User: What surface does this 90-residue minibinder cover on its target, an IrrE N-terminal-like domain-containing protein from Clostridium?

Target sequence: MNSYEYLIDECYKQGVKVIEKKFKSKAKGLWKNNKIGISKDLLTNAEKLCVLAEEYAHYLTSYGNILDLSDISNLKQENKARSYAYEKLCSIPKIVHAIRNGANNKYEIAEYLNVTDNFLADAIKHHKCKYGLFYKHEDILISFEPTFMICEA

Starting binder sequence: QSPDEAHIENLMAQIEFVADKLGISDSMVEKVRKDLEAFAAEKKKAGKPFHENFPDNIIEFAEKMLEKYKDSEKLQKLFKRLLENARKNQ

A model of the two together, with the target as the first chain:
Amino acid sequence: MNSYEYLIDECYKQGVKVIEKKFKSKAKGLWKNNKIGISKDLLTNAEKLCVLAEEYAHYLTSYGNILDLSDISNLKQENKARSYAYEKLCSIPKIVHAIRNGANNKYEIAEYLNVTDNFLADAIKHHKCKYGLFYKHEDILISFEPTFMICEA
Amino acid sequence: QSPDEAHIENLMAQIEFVADKLGISDSMVEKVRKDLEAFAAEKKKAGKPFHENFPDNIIEFAEKMLEKYKDSEKLQKLFKRLLENARKNQ
Repeated sequence: MNSYEYLIDECYKQGVKVIEKKFKSKAKGLWKNNKIGISKDLLTNAEKLCVLAEEYAHYLTSYGNILDLSDISNLKQENKARSYAYEKLCSIPKIVHAIRNGANNKYEIAEYLNVTDNFLADAIKHHKCKYGLFYKHEDILISFEPTFMICEA
Repeated sequence: QSPDEAHIENLMAQIEFVADKLGISDSMVEKVRKDLEAFAAEKKKAGKPFHENFPDNIIEFAEKMLEKYKDSEKLQKLFKRLLENARKNQ
């Protein structure tokens, strides 16, 4: 099973049904109750995976924390879900795993992780905010600024 | 602050990371920092600021340092490793 199919299966195990459908709007995905709709207009499994991860993150962050329901603006709620999706698909351990399996740059990492280049770019911004200019793990240094670079010792 | 300074600090972080694994002294790392600052100054004088071609400028710098430090086994390892990393990031 590919990464998109694995995430669909995870959603089903949590009681969330995933349906591909034609939207009347330009929306790429929509979460409502225990259903997630993914646009049939998305062309790649990487696009579908990223959209599904964000909608699933909305489900999880809305149901998993009652305090968030009482006092969170729409922007704060969207940012929380996006951060969850970035950590789910593009966590530092997943990026390191891609590097150890031969990914040499951010584009090869995105390909290995089956995410869009834009999704990984946003995930990297999330990690920069969390960790600062670089992150060290064993014999790997990942530099986030001024350019994304991988340094293996 | 300037783009050149940011890129110099980025490469120095990489140099320090590899140098620590190789047991290269702080005094030698500082000497390499001065070499890098001089290299970046020459690139700026030539109208090709260090930050504008970052992976290729790392390659050029490392090649010059391999010649300058040809008698140092540890610095040879450092700059060969920097070359390998820079070429992967092209």

Model: It covers strands and loops near the target's C-terminus, mainly from Phe134 to Ala153. The binder's helix 1 runs from the target's Pro146 past Leu141 to Ala153, helix 3 meets Met149, and helix 4 follows Ile150 to Ala153 and reaches Asn104. All structures and outcomes here are computed predictions, so real binding may differ. Each variant is compared with the baseline, the best design so far.

User: What does Ala13→Phe + Lys88→Tyr do to the binder?

Model: It is predicted to destabilize the complex severely, leaving no reliable binding arrangement. In the baseline, Ala13 on helix 1 touches the target's Phe134, while Lys88 on helix 4 meets Asn104 and forms a salt bridge with Glu152. Phenylalanine may crowd the first site, and tyrosine cannot supply the positive charge at the second.

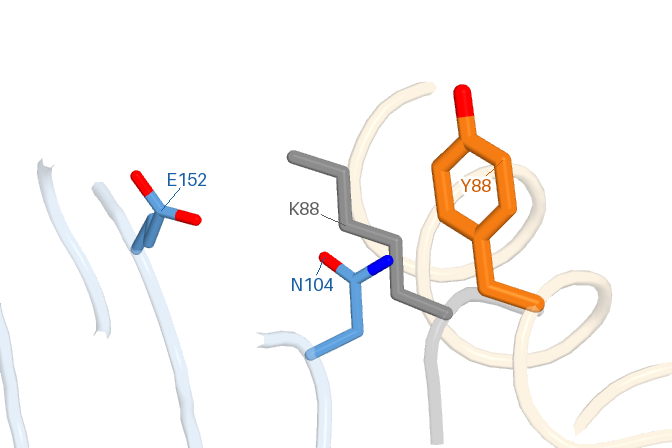
Lys88→Tyr is overlaid on the baseline pose near Asn104 and Glu152, with the old side chain gray, the new one orange and target residues blue. Dashes in these pictures mark polar contacts in a single prediction; the discussion ignores those that don't recur across predictions.

User: And Phe17→Glu + Phe54→Ile?

Model: This variant is predicted to bind far worse, with its placement uncertain. Phe17 on helix 1 normally spreads across the target's Lys136, Asp139, Ile140, Leu141 and Ala153, and Phe54 on helix 3 rests against Met149. Glutamate would bring negative charge beside Asp139 and onto a partly nonpolar patch, while isoleucine has less reach than phenylalanine. Either could contribute.

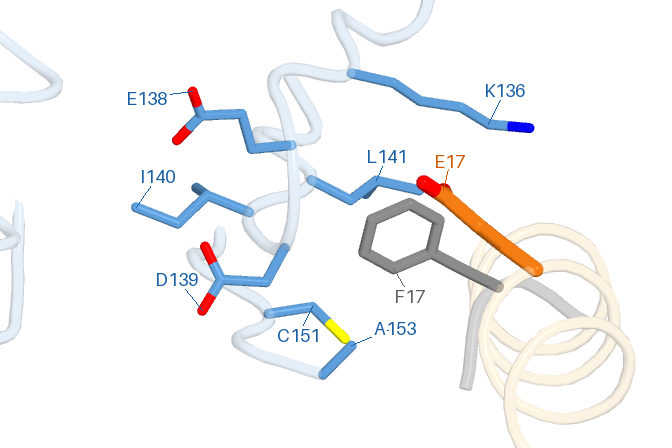
Phe17→Glu is overlaid on the baseline pose near the target's Lys136, Asp139, Leu141 and Ala153.

User: How about Gln14→Leu + Arg81→Tyr?

Model: The pair is predicted to destabilize the complex greatly, and no dependable pose emerges. Gln14 on helix 1 lies against the target's Cys151. Arg81 on helix 4 touches Glu152 and Ala153 and hydrogen-bonds to the Glu152 backbone. A rigid, neutral tyrosine may suit this acidic end of the target poorly, though leucine's share is unknown.

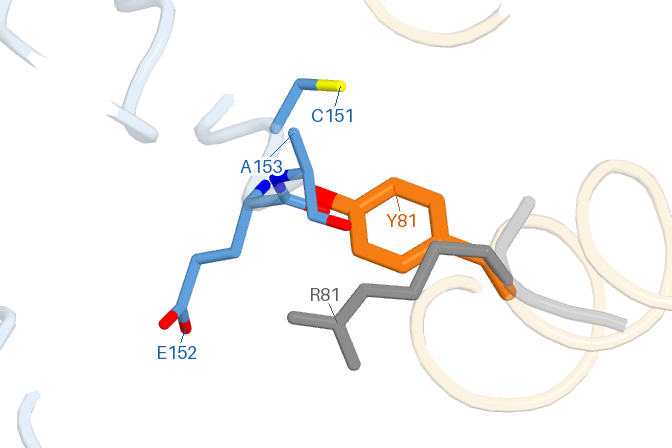
Arg81→Tyr is overlaid on the baseline pose beside the target's Cys151, Glu152 and Ala153.

User: What happens with Gln14→Glu + Phe17→Val?

Model: Predicted binding is much worse, and the new contacts are unresolved. Glutamate keeps glutamine's shape but puts a charge by the target's Cys151. Valine is nonpolar, yet probably too short to span the patch from Lys136 to Ala153 that Phe17 covers.

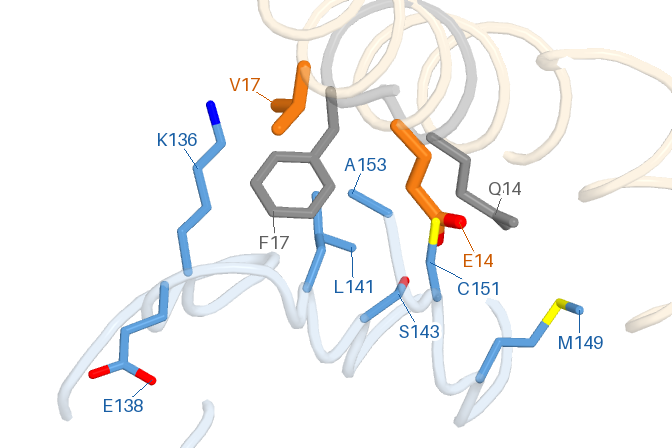
Gln14→Glu + Phe17→Val is overlaid on the baseline pose near the target's Lys136, Leu141, Cys151 and Ala153.

User: What about Phe54→Leu + Lys88→Leu?

Model: These edits are predicted to destabilize the complex sharply, with no convincing docked structure. Leucine offers the target's Met149 less surface than Phe54 does, and at position 88 it cannot pair with Glu152. As with tyrosine there, the missing salt bridge is a plausible cause, but neither variant isolates it.

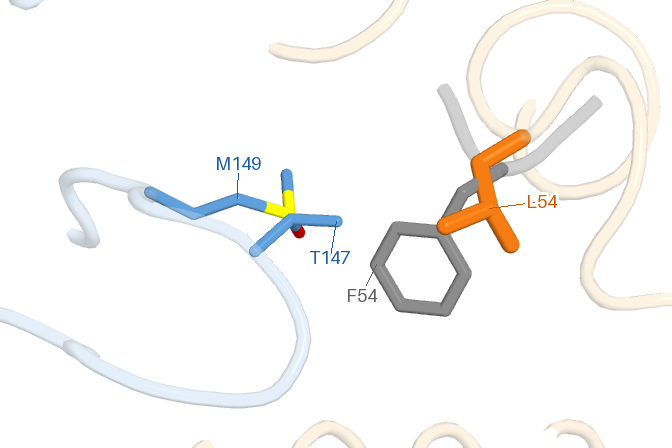
Phe54→Leu is overlaid on the baseline pose next to the target's Thr147 and Met149.

User: How does Phe17→Gln + Asn89→Leu fare?

Model: It is predicted to bind far worse and has no trustworthy pose. Asn89 on helix 4 touches the target's Met149 and hydrogen-bonds to the backbone of Ile150, which a leucine side chain cannot do. Glutamine also removes the ring at position 17, so both helices may lose their hold.

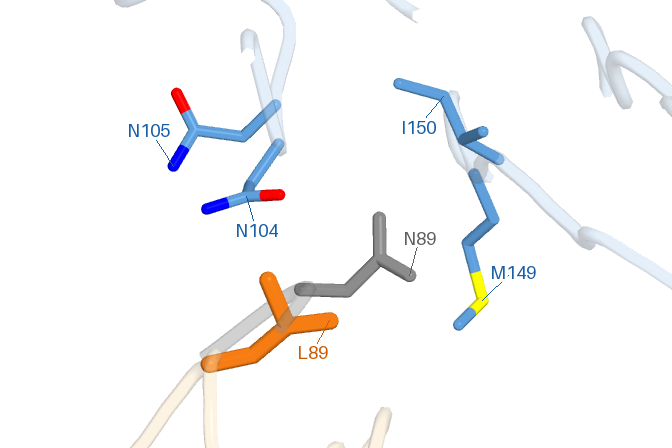
Asn89→Leu is overlaid on the baseline pose near the target's Asn104, Met149 and Ile150.

User: Suppose Phe54→Leu + Arg81→Tyr are combined?

Model: Together they are predicted to destabilize the complex heavily, leaving the binder's position in doubt. They replace the ring against the target's Met149 and the arginine at Glu152. Both edits have appeared before, but always with a partner, so their separate costs remain unknown.

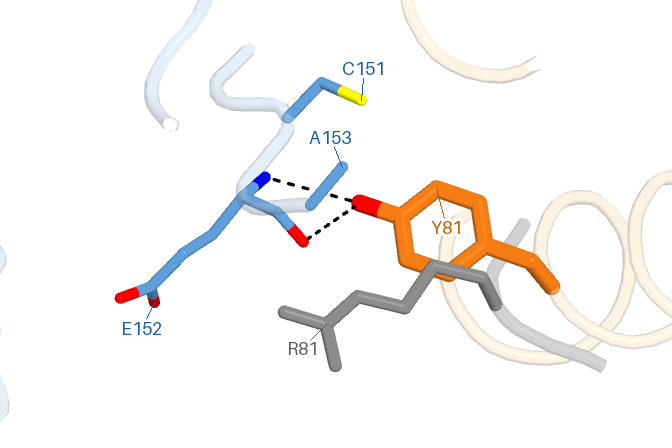
Arg81→Tyr is shown with the target's Cys151, Glu152 and Ala153.

User: What does His7→Gly + Phe17→Tyr give?

Model: A variant predicted to bind much worse. Tyr17 keeps most of phenylalanine's contacts, trading the target's Ile140 for a hydrogen bond to the Glu138 backbone. On helix 1, Gly7 only grazes Pro146, which His7 lies against. The binder's Ala6 also leaves Pro146 and Lys88 leaves Asn104, while His51 and Phe54 reach Pro146 and Glu9 reaches Leu133. This suggests a shifted binder, perhaps because glycine loosens the helix or the added hydroxyl needs room.

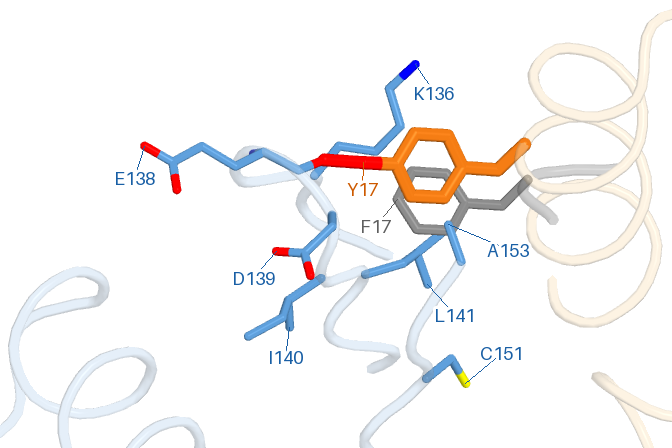
Phe17→Tyr is shown among the target's Lys136, Glu138, Asp139, Ile140, Leu141 and Ala153.

User: And Gln14→Val + Arg81→His?

Model: The complex is predicted to be greatly destabilized, with no clear binding geometry. Valine, branched close to the backbone, is less suited to a helix than glutamine and may not reach the target's Cys151. Histidine is shorter than arginine and mostly neutral, so the bond to Glu152 may be lost.

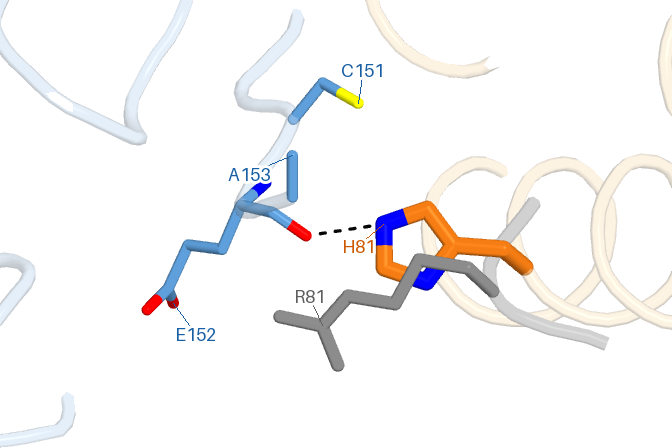
Arg81→His is shown beside the target's Cys151, Glu152 and Ala153.

User: What about Gln14→His + Arg81→Phe?

Model: This too is predicted to bind far worse, without a credible pose. Rings replace flexible polar side chains facing the target's Cys151 and Glu152, and phenylalanine cannot make arginine's hydrogen bond. Poor fit is one possible reading, though Gln14 never changes alone in these variants.

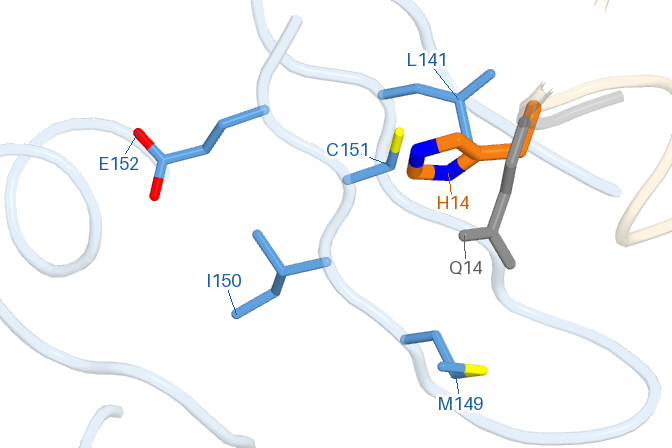
Gln14→His is overlaid on the baseline pose near the target's Leu141, Met149 and Cys151.

User: How does Asn10→Gln + Glu84→Lys turn out?

Model: It is predicted to stabilize the complex and becomes the baseline. Asn10 on helix 1 touches the target's Pro146 and hydrogen-bonds to Ser143 and the Glu145 backbone. The longer Gln10 instead lies against Ser143 and Pro146 and bonds to the Thr147 backbone, while the binder's His7 gains a bond to Thr147. Position 84 on helix 4 makes no lasting target contact before or after. A better loop fit may explain the gain, but the charge reversal could also contribute.

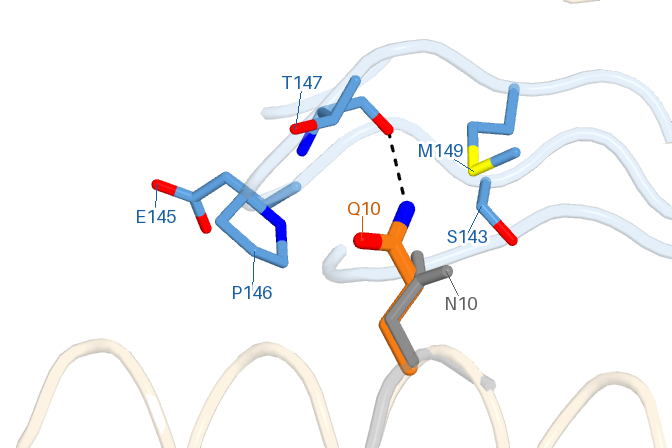
Asn10→Gln is shown with the target's Ser143, Glu145, Pro146 and Thr147.

User: From that baseline, what does Lys21→Glu + Asn85→Phe do?

Model: It is predicted to bind much worse. Lys21 on helix 1 rests against the target's Ala153, which Glu21 scarcely reaches. On helix 4, Phe85 keeps asparagine's contact with Cys151 and adds Met149, but loses the hydrogen bond to the Glu152 backbone. Extra nonpolar contact apparently cannot offset that loss, the new negative charge, or both.

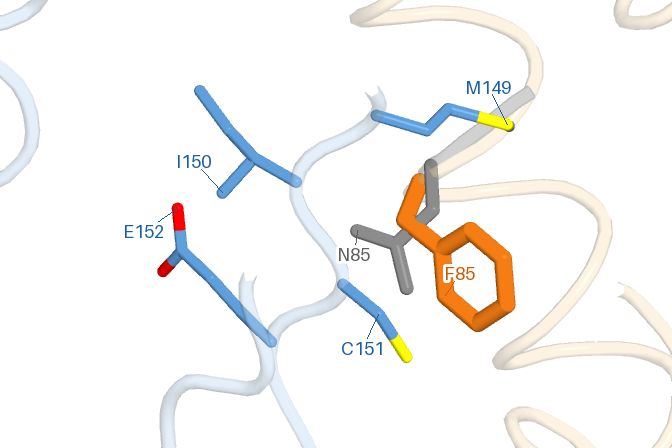
Asn85→Phe is shown against the target's Met149, Ile150, Cys151 and Glu152.

User: And His7→Phe + Arg81→Thr?

Model: Predicted binding is about unchanged, so the baseline stays. Phe7 lies against the target's Pro146 and Thr147, without histidine's hydrogen bond. Thr81 touches Ala153, which is all Arg81 does in this baseline. The binder's Gln10 adds contact with Met149 and a bond to the Glu145 backbone, and Gln14 reaches Leu141. Arginine thus seems dispensable here, so the earlier losses could reflect rings at 81, the partner edits or the different baseline.

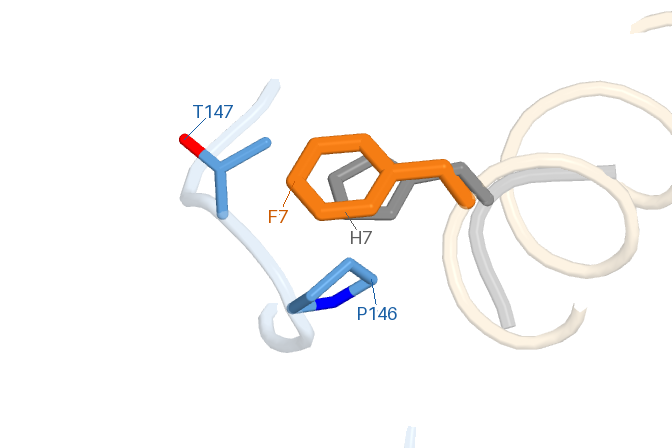
His7→Phe is shown beside the target's Pro146 and Thr147.

User: What happens with Ala13→Pro + Asn85→Ser?

Model: They are predicted to destabilize the complex severely, and no placement is reliable. Ala13 now only brushes the target's Phe134 and Leu141, but proline tends to break a helix regardless of contacts. Serine may also be too short to reproduce Asn85's bond to the Glu152 backbone.

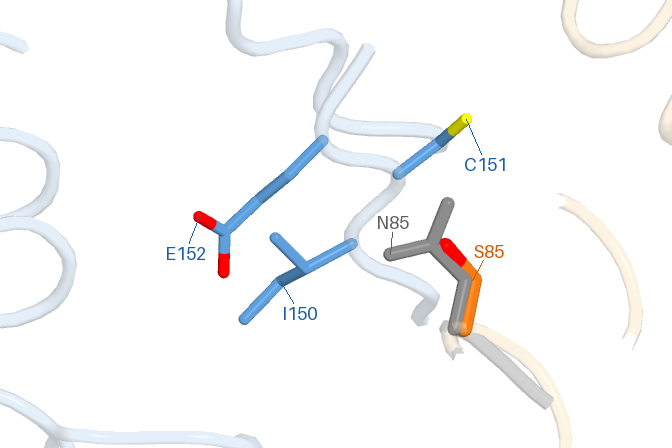
Asn85→Ser is shown near the target's Ile150, Cys151 and Glu152.

User: How about Phe17→Glu + Asn85→Phe?

Model: The variant is predicted to bind far worse, with its interface unresolved. It removes both the ring over the target's Leu141 patch and the amide that bonds to Glu152. Phe85 still gives a defined pose when paired with Glu21, which hints that glutamate is more disruptive at 17.

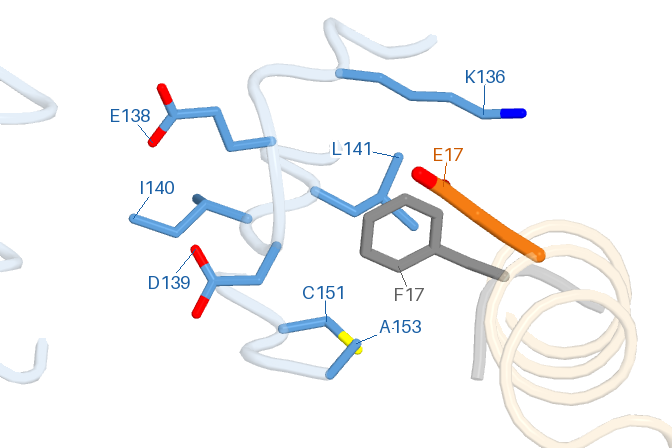
Phe17→Glu is overlaid on the baseline pose near the target's Lys136, Asp139, Ile140 and Leu141.

User: What does Gln10→Leu + Lys21→Gln do?

Model: It is predicted to bind about as well as the baseline and is not carried forward. Leu10 keeps contact with the target's Ser143 and Pro146 and adds Met149, but the bonds from positions 7 and 10 to Thr147 disappear. Gln21 still touches Ala153, and the binder's Arg81 gains a bond to the Ala153 backbone. These gains and losses may cancel.

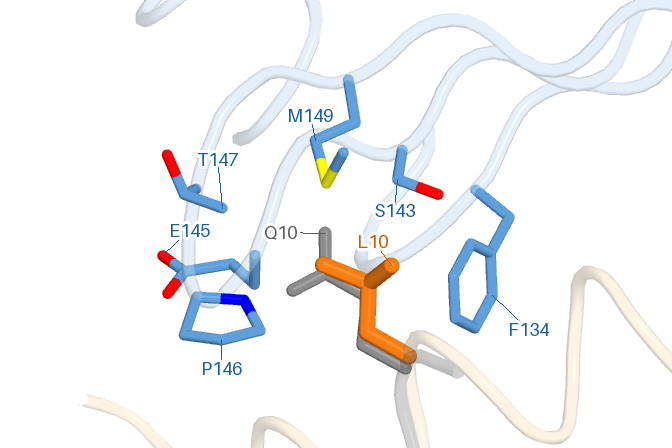
Gln10→Leu is shown with the target's Ser143, Pro146, Thr147 and Met149.

User: And Gln10→Leu + Asn89→Gln?

Model: This pair is predicted to bind better and becomes the baseline. Leu10 nestles against the target's Ser143, Pro146, Thr147 and Met149, although the hydrogen bonds to Thr147 again disappear. Gln89 keeps asparagine's Met149 contact and Ile150 backbone bond, and now also lies against Ile150. The binder's Ala13 regains Phe134. Since Leu10 gives no net gain alongside Gln21, the longer amide at 89 may be helping, though keeping Lys21 could matter too.

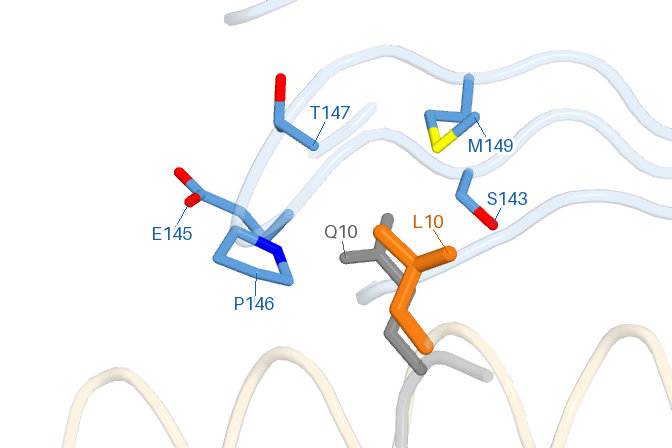
Gln10→Leu is shown among the target's Ser143, Glu145, Pro146, Thr147 and Met149.

User: What about Val18→Phe + Lys21→Glu?

Model: It is predicted to destabilize the complex greatly, so the baseline stands. On helix 1, Phe18 extends valine's contact with the target's Ala153 to Cys151 and Glu152, while Glu21 again nearly loses Ala153. The binder's Asn85 adds contact with Glu152, but Gln89 leaves Met149. The ring may displace helix 4, or Glu21, common to two poorly rated variants, may be repelled by this acidic region.

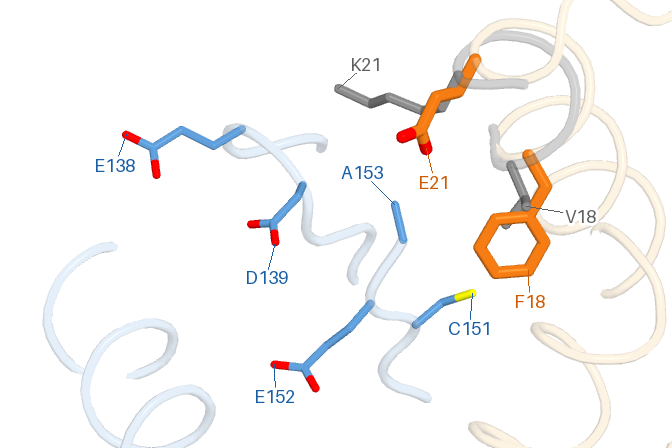
Val18→Phe + Lys21→Glu is shown near the target's Glu138, Asp139, Cys151, Glu152 and Ala153.

User: Which design is best overall?

Model: The one carrying Asn10→Leu + Glu84→Lys + Asn89→Gln relative to the start. It is predicted to bind far better than the starting binder, with a confidently modelled interface.

Final binder sequence: QSPDEAHIELLMAQIEFVADKLGISDSMVEKVRKDLEAFAAEKKKAGKPFHENFPDNIIEFAEKMLEKYKDSEKLQKLFKRLLKNARKQQ

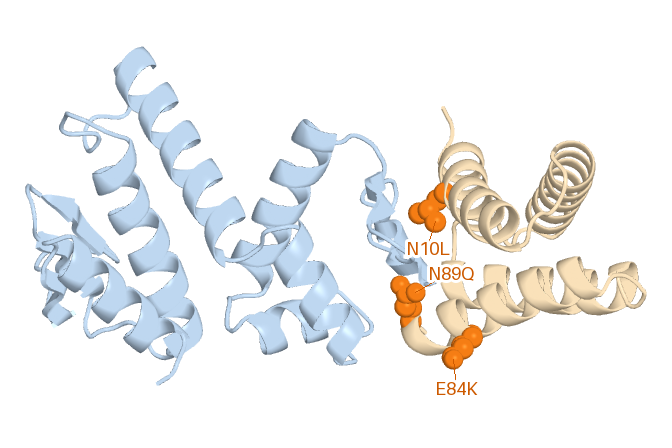
The whole final complex shows the target in pale blue, the binder in pale orange and the side chains that differ from the start as orange spheres.

User: So what does this target want from a binder?

Model: The predictions favor nonpolar cover combined with hydrogen bonds to the target's strand backbone. On helix 1, that means phenylalanine at 17 over the Leu141 patch, leucine or glutamine at 10 by the Pro146 loop, glutamine at 14 against Cys151, and small side chains at 13 and 18. Phe54 and Ile58 on helix 3 cover Met149. On helix 4, they favor amides that bond to the backbone, Asn85 to Glu152 and Gln89 to Ile150, with Lys88 supplying the salt bridge to Glu152. Lys84 stays without a direct role, while phenylalanine at 7, glutamine at 21 and threonine at 81 appear tolerated.

Because every variant pairs edits, the warnings are inferences. The predictions argue against glutamate at 17 or 21, glycine or proline within helix 1, rings at 13, 18 or 81, smaller side chains at 17 or 54, and giving up the polar groups at 85, 88 or 89.